Researcher: The target is a helix-turn-helix conjugative transposon-like domain-containing protein from Brevibacillus, possibly just one domain of it, and the binder is a nanobody.

Target sequence: MSLLTLVKRAQNNDESAMVEIIERFEPKIRKSLRFTDISVREDIHQEIVFRMIKAVKSYRLANESNRLIDREPL

Starting nanobody: QVQLQESGGGLVQPGGSLRLSCAASGSLSDDALPGWYRQPPGKQREWVATIFGQGAGLYADSVKGRFAISRDNAKNTVYLQMNDLKPEDTAVYYCNARSESSTSWGQGTQVTVSS

Modelled complex:
Amino acid sequence: MSLLTLVKRAQNNDESAMVEIIERFEPKIRKSLRFTDISVREDIHQEIVFRMIKAVKSYRLANESNRLIDREPL
Amino acid sequence: QVQLQESGGGLVQPGGSLRLSCAASGSLSDDALPGWYRQPPGKQREWVATIFGQGAGLYADSVKGRFAISRDNAKNTVYLQMNDLKPEDTAVYYCNARSESSTSWGQGTQVTVSS
Repeated sequence: MSLLTLVKRAQNNDESAMVEIIERFEPKIRKSLRFTDISVREDIHQEIVFRMIKAVKSYRLANESNRLIDREPL
Repeated sequence: QVQLQESGGGLVQPGGSLRLSCAASGSLSDDALPGWYRQPPGKQREWVATIFGQGAGLYADSVKGRFAISRDNAKNTVYLQMNDLKPEDTAVYYCNARSESSTSWGQGTQVTVSS
């Protein structure tokens, strides 16, 4: 299933889609933190998860606006 | 901001179960990210589980399949059901609630798994 399809589902309250998005990024998050001090690593990991959830929920604004088609140039 | 209080800890034999509760002093916002952490003796605090939405959970690999996080918004309470407990699960368990501006922490509840 594509990432965009998962994002659309997550934005429509499909909580298992949100879990799948986060779990797909888990290896990359863990890898990016491998040099971080062990005493703070898991707190930073959960801050990244928090930020991912917010980003997924906000992404769709462009999609909905563009699909209505009558967006005028500024 | 929001005050959190854990309860439900205790002494249990290996293979046993406990249910922890985290009562919030007020309504947790839908944007808050509640979670459970634990600090084993002599070790750093480690993440255990996070809940979002109505009950979707994320879990550390070491507890996946054994622990389940849940919430009851009418009671402003987050739960951690711990099954098939092992000696390495011995720790002080903390709940928290992460938000845009801050993270609130409880004071912790002791879980001891020993024969």

Numbering runs sequentially along each chain, with no antibody scheme. How does this design sit?

Modeller: All structures and outcomes here are computed predictions, not laboratory measurements. The nanobody lies across a mostly helical surface. Its Leu33, Phe52 and Leu58 cover a hydrophobic patch including the target's Val19, Ile22, Phe50 and Ile53, while its CDR2 backbone hydrogen-bonds to target Glu15. In CDR3, Arg98 and Glu100 form salt bridges, and the framework meets the target between Ser39 and Gln46.

Researcher: The first trial is Gln54Gly + Glu100Asp. In CDR2, Gln54 bonds through its backbone to target Glu15, while Glu100 pairs with target Arg51 and Lys54.

Modeller: The pair is superior by the score and becomes the template, the design on which further substitutions are made. Gly54 keeps the backbone bond, which needs no side chain. Asp100 holds only target Lys54, and binder Tyr37 gains a hydrogen bond to target Gln46. This trial alone cannot divide the credit.

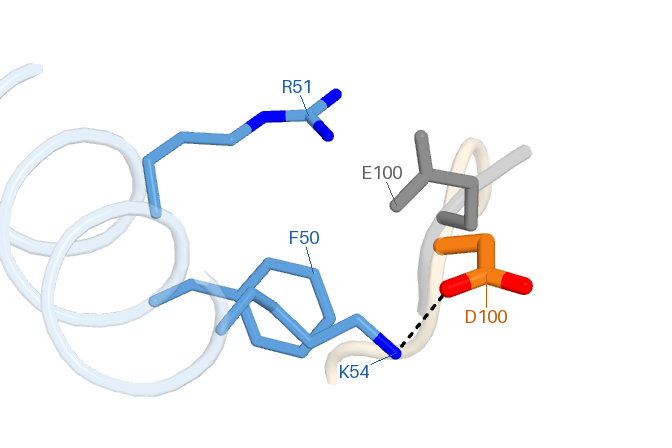
Glu100Asp beside target Phe50, Arg51 and Lys54, with the old side chain gray, the new one orange and target residues blue. Dashes in these pictures mark polar contacts in a single prediction; the text follows the consensus of the predictions, so the two can differ.

Researcher: What about Asp100Glu, lengthening the acid that pairs with target Lys54?

Modeller: By the score it is inferior. Glu100 still reaches that lysine, but binder Asp31 loses its own bridge to it. In this setting, the shorter acid may let both share the charge.

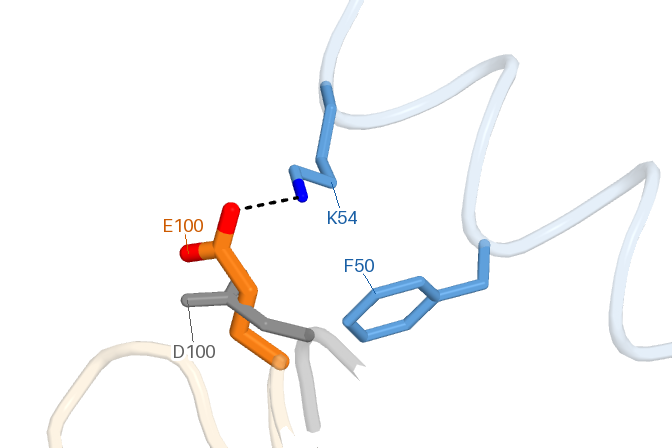
Asp100Glu with target Phe50 and Lys54.

Researcher: Ser99, in CDR3, only grazes target Phe50. How does Ser99Phe do?

Modeller: It is superior, and joins the template. The ring also just grazes Phe50, but binder Arg98 now rests against target Gln46 and no longer crowds the like charge of target Arg51. The benefit may come indirectly, through the loop's position.

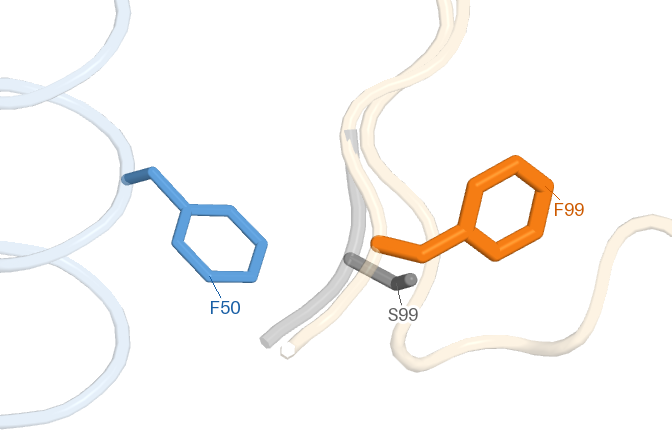
Ser99Phe near target Phe50.

Researcher: In CDR1, Leu33 lies against target Phe50 and Ile53. And Leu33Tyr?

Modeller: That comes out inferior. Tyrosine keeps both partners, but binder Phe52 loses target Ile22, and binder Asn96 and Arg98 lose target Gln46. The larger ring probably nudges its neighbours out of place.

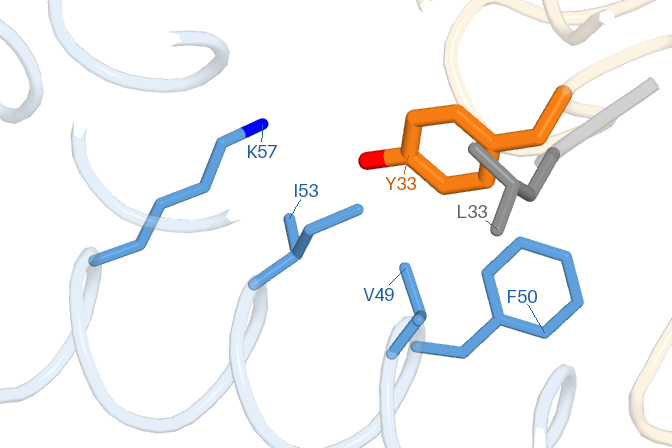
Leu33Tyr among target Val49, Phe50, Ile53 and Lys57.

Researcher: With Phe99 present, Asp100 still pairs with target Lys54. What does Asp100Glu do now?

Modeller: The score is essentially unchanged, so the template keeps aspartate. Glutamate makes the same salt bridge and nothing else shifts. The preference for the shorter acid seems to depend on its surroundings.

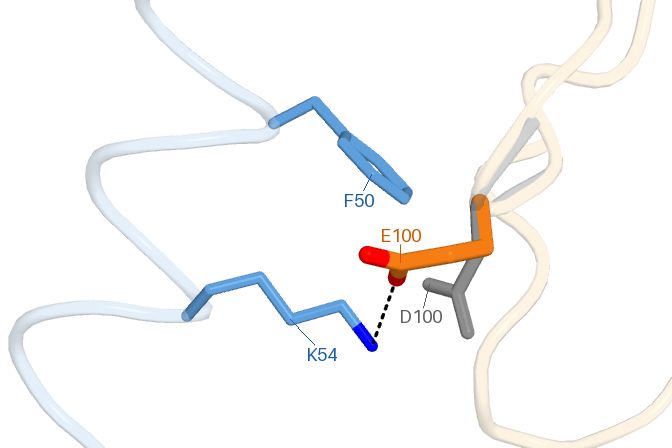
Asp100Glu alongside target Phe50 and Lys54.

Researcher: Asn96Phe replaces a CDR3 residue that hydrogen-bonds to target Gln46.

Modeller: The result is superior by the score and is carried forward, although Phe96 has no stable target contact. The framework rearranges: Tyr37 switches its hydrogen bond from target Gln46 to Asp43, Glu46 meets target Glu42, and Trp47 meets target Gln46. Binder Leu33 and Phe52 lose target Ile53 and Ile22, respectively. Better framework seating may outweigh those losses.

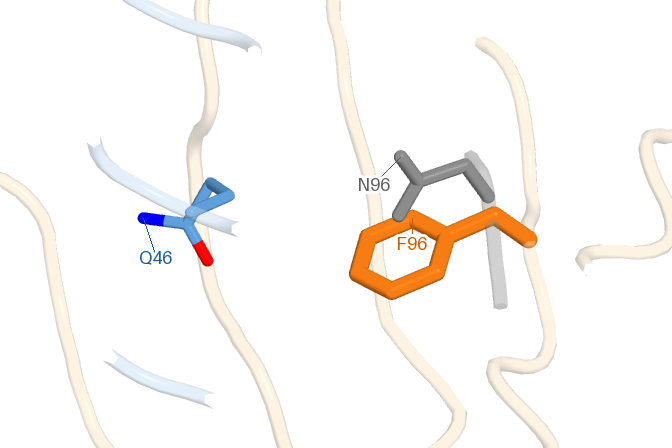
Asn96Phe near target Gln46.

Researcher: Next is Gly54Tyr + Ala56His. Both CDR2 residues bond through their backbones to target Glu15, and Ala56 also leans against it.

Modeller: That is far inferior, with no reliable placement of the nanobody. Two rings may overcrowd a turn that must approach Glu15 closely, though either could be responsible.

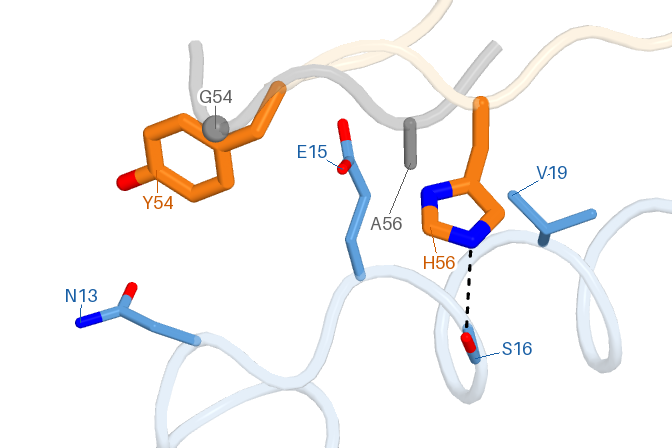
Gly54Tyr + Ala56His with target Asn13, Glu15, Ser16 and Val19.

Researcher: Binder Arg98 bridges to target Glu47 and lies against target Phe50. What follows from Arg98Asp?

Modeller: A design far inferior by the score, whose position on the target is uncertain. Aspartate would face Glu47 with a like charge, so attraction probably turns into repulsion.

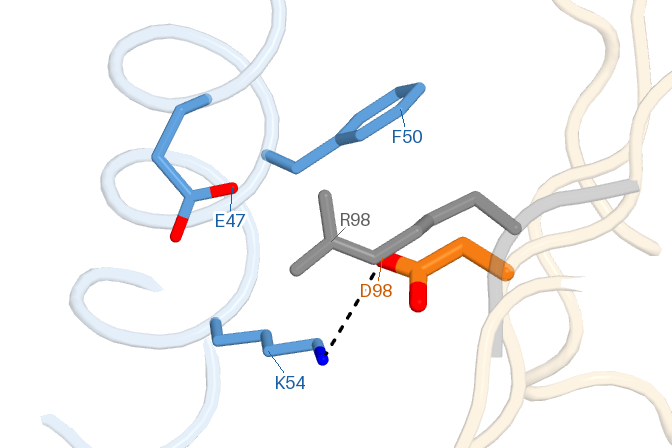
Arg98Asp with target Glu47, Phe50 and Lys54.

Researcher: Leu58, in CDR2, touches target Val19 and Ile22. How does Leu58Phe compare?

Modeller: Phenylalanine is superior and enters the template. It keeps both contacts and adds target Val49, while binder Phe52 regains target Ile22. The broader ring appears to fill this hydrophobic patch more completely.

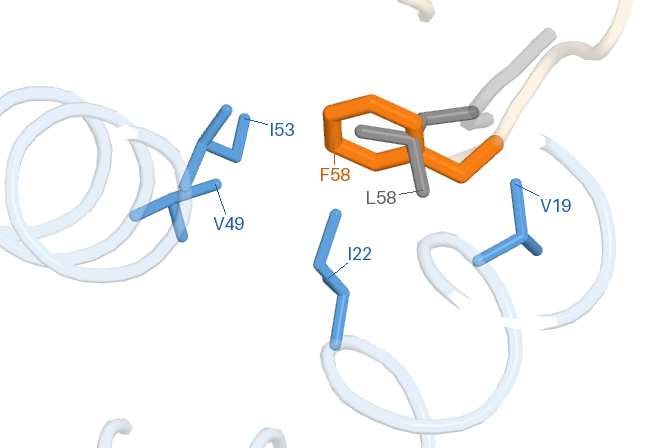
Leu58Phe among target Val19, Ile22, Val49 and Ile53.

Researcher: Consider Gly55Asn + Gly57Ser in the same loop. Gly55 makes a backbone bond to target Glu15, and Gly57 brushes target Val19.

Modeller: Together they are far inferior, and no dependable binding arrangement emerges. Glycine allows tight spacing and backbone angles that other residues resist. The turn may need that at either position or both.

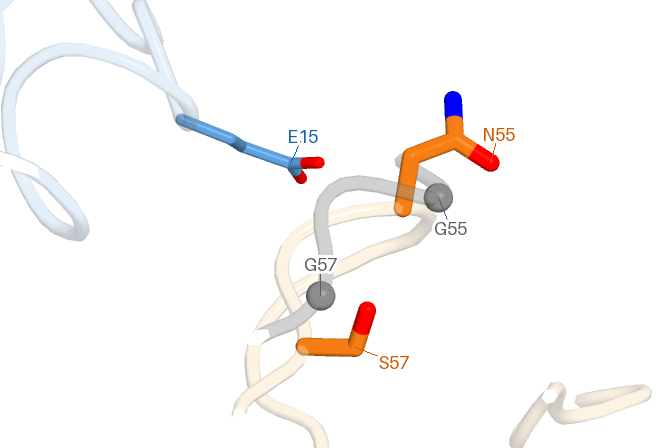
Gly55Asn + Gly57Ser near target Glu15.

Researcher: Binder Phe96 now makes only glancing contact with target Gln46. What of Phe96Arg?

Modeller: By the score, far inferior. Arginine also just brushes Gln46, and forms no bridge to target Asp43. Binder Asp31 and Leu33 gain contacts, but binder Tyr37 loses its hydrogen bonds to target Asp43 and the Glu42 backbone. This fits the idea that Phe96 helps seat the framework.

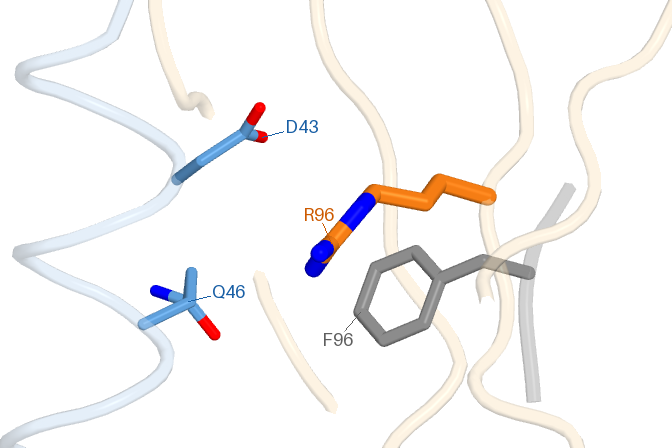
Phe96Arg with target Asp43 and Gln46.

Researcher: Then comes Thr50Gly + Phe99Tyr. In the template, CDR2's Thr50 scarcely reaches target Gln46, and Phe99 scarcely reaches target Phe50.

Modeller: The combination is inferior. Gly50 has no lasting contact, and Tyr99 remains peripheral. Binder Asp61 gains a bridge to target Arg30, but binder Tyr37, Gln44 and Trp47 each lose a contact. The framework seems to shift, and neither substitution can be singled out.

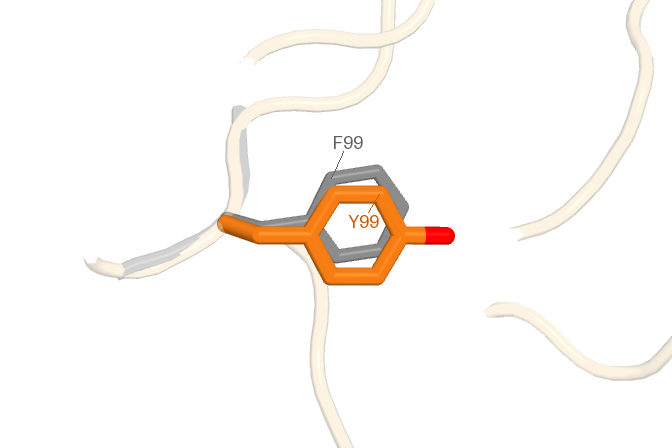
Phe99Tyr, with no target residue close enough to draw.

Researcher: Binder Phe58 spans target Val19, Ile22 and Val49. How does Phe58Thr fare?

Modeller: It is inferior to the template. Threonine reaches only Val19, and binder Gln44 and Trp47 lose target Ile38 and His45. A small, polar side chain probably leaves the patch underfilled.

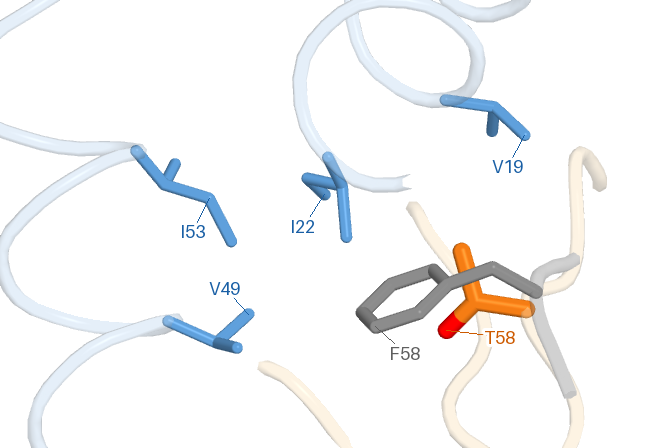
Phe58Thr with target Val19, Ile22, Val49 and Ile53.

Researcher: Arg98Gln puts a neutral residue where the binder pairs with target Glu47 and rests on target Phe50.

Modeller: The score places it as far inferior. Glutamine keeps the Phe50 contact, but the salt bridge disappears, as does binder Gln44's contact with target Ile38. Taken with the aspartate result, this suggests that the positive charge itself matters.

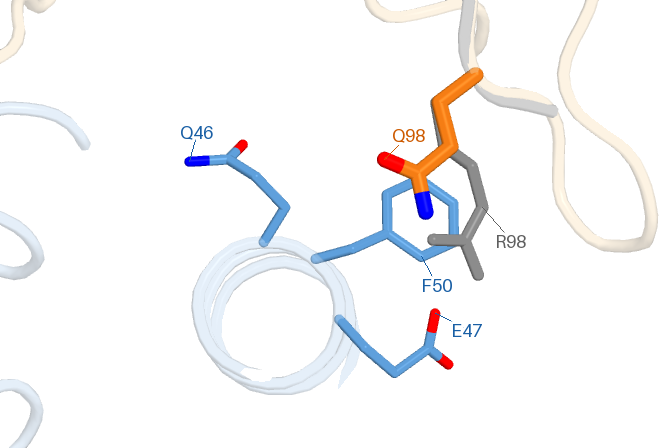
Arg98Gln with target Gln46, Glu47 and Phe50.

Researcher: CDR2's Phe52 touches target Glu15, Met18, Val19, Ile22 and Ile53. What happens with Phe52Leu?

Modeller: Leucine proves inferior, keeping only Glu15 and Met18. Binder Phe58 picks up target Ile53, but the framework loses target Ile38 and His45. Being hydrophobic is apparently insufficient without the ring's reach.

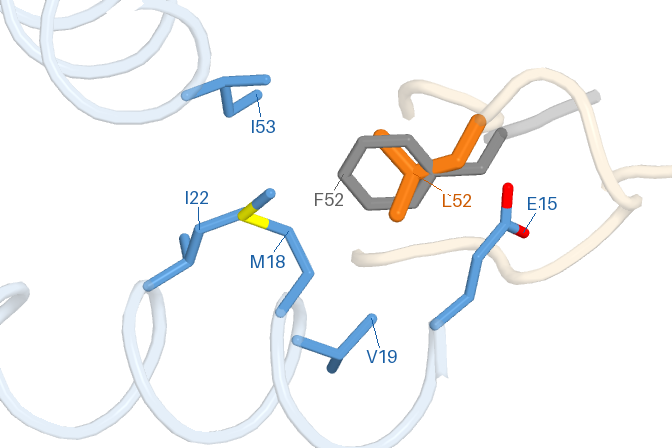
Phe52Leu among target Glu15, Met18, Val19, Ile22 and Ile53.

Researcher: Take Gly54Glu + Phe58Leu. Gly54 has its backbone bond to target Glu15, and Phe58 covers target Val19, Ile22 and Val49.

Modeller: This pair is far inferior by the score. Glu54 keeps the bond but brings an acid close to Glu15. Leu58 gives up Val49, and several framework contacts change. Leucine already trailed phenylalanine here, and charge repulsion may add to the cost, but their shares are unknown.

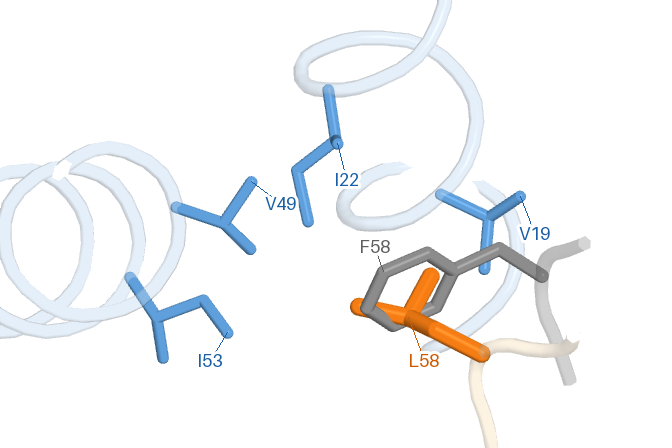
Phe58Leu with target Val19, Ile22, Val49 and Ile53.

Researcher: And Gly57Tyr, where the binder's glycine lightly touches target Val19?

Modeller: Far inferior. Tyrosine finds no consistent partner, binder Phe58 loses target Val19, and binder Gln44 loses target Ile38. Replacing this glycine probably distorts the loop, which could also explain the earlier result with Ser57.

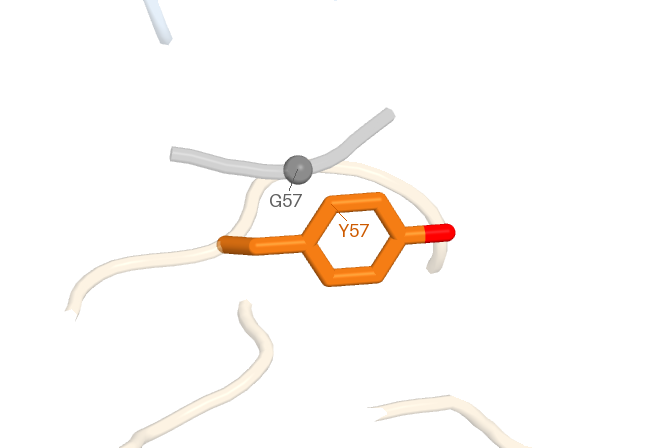
Gly57Tyr, with no target residue near enough to be shown.

Researcher: Which design is best overall?

Modeller: The template carrying Gln54Gly + Leu58Phe + Asn96Phe + Ser99Phe + Glu100Asp. It is far superior to the start by the score, and its interface is predicted with confidence.

Final nanobody: QVQLQESGGGLVQPGGSLRLSCAASGSLSDDALPGWYRQPPGKQREWVATIFGGGAGFYADSVKGRFAISRDNAKNTVYLQMNDLKPEDTAVYYCFARFDSSTSWGQGTQVTVSS

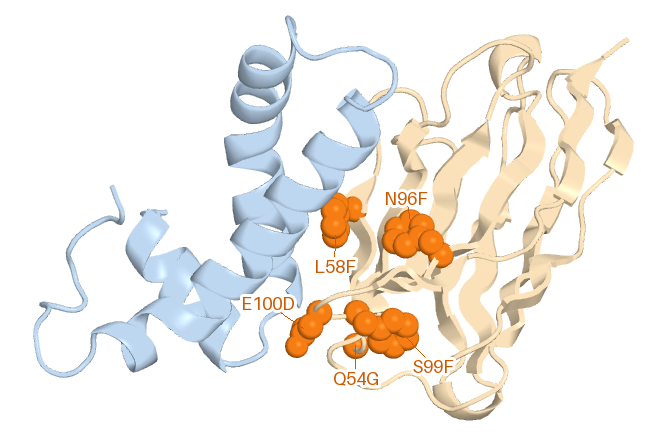
The final complex, with the target pale blue, the binder pale orange and side chains that differ from the start as orange spheres.

Researcher: So what does this target want from a binder?

Modeller: The predictions favor aromatic rings at binder positions 52 and 58, covering the target's Met18, Val19, Ile22, Val49 and Ile53, and leucine over tyrosine at 33, against target Phe50. They favor a compact Gly54, Gly55, Ala56, Gly57 turn that offers its backbone to target Glu15. Binder position 98 calls for a positive charge facing target Glu47, while an acid at 100 pairs with target Lys54, aspartate doing at least as well as glutamate.

Phenylalanines at binder positions 96 and 99 seem to help indirectly, and framework Tyr37, Gln44, Arg45, Glu46 and Trp47 hold the target between Ile38 and Gln46. The predictions weigh against bulk in the CDR2 turn, smaller side chains at 52 or 58, arginine at 96, and neutralizing or reversing the charge at 98.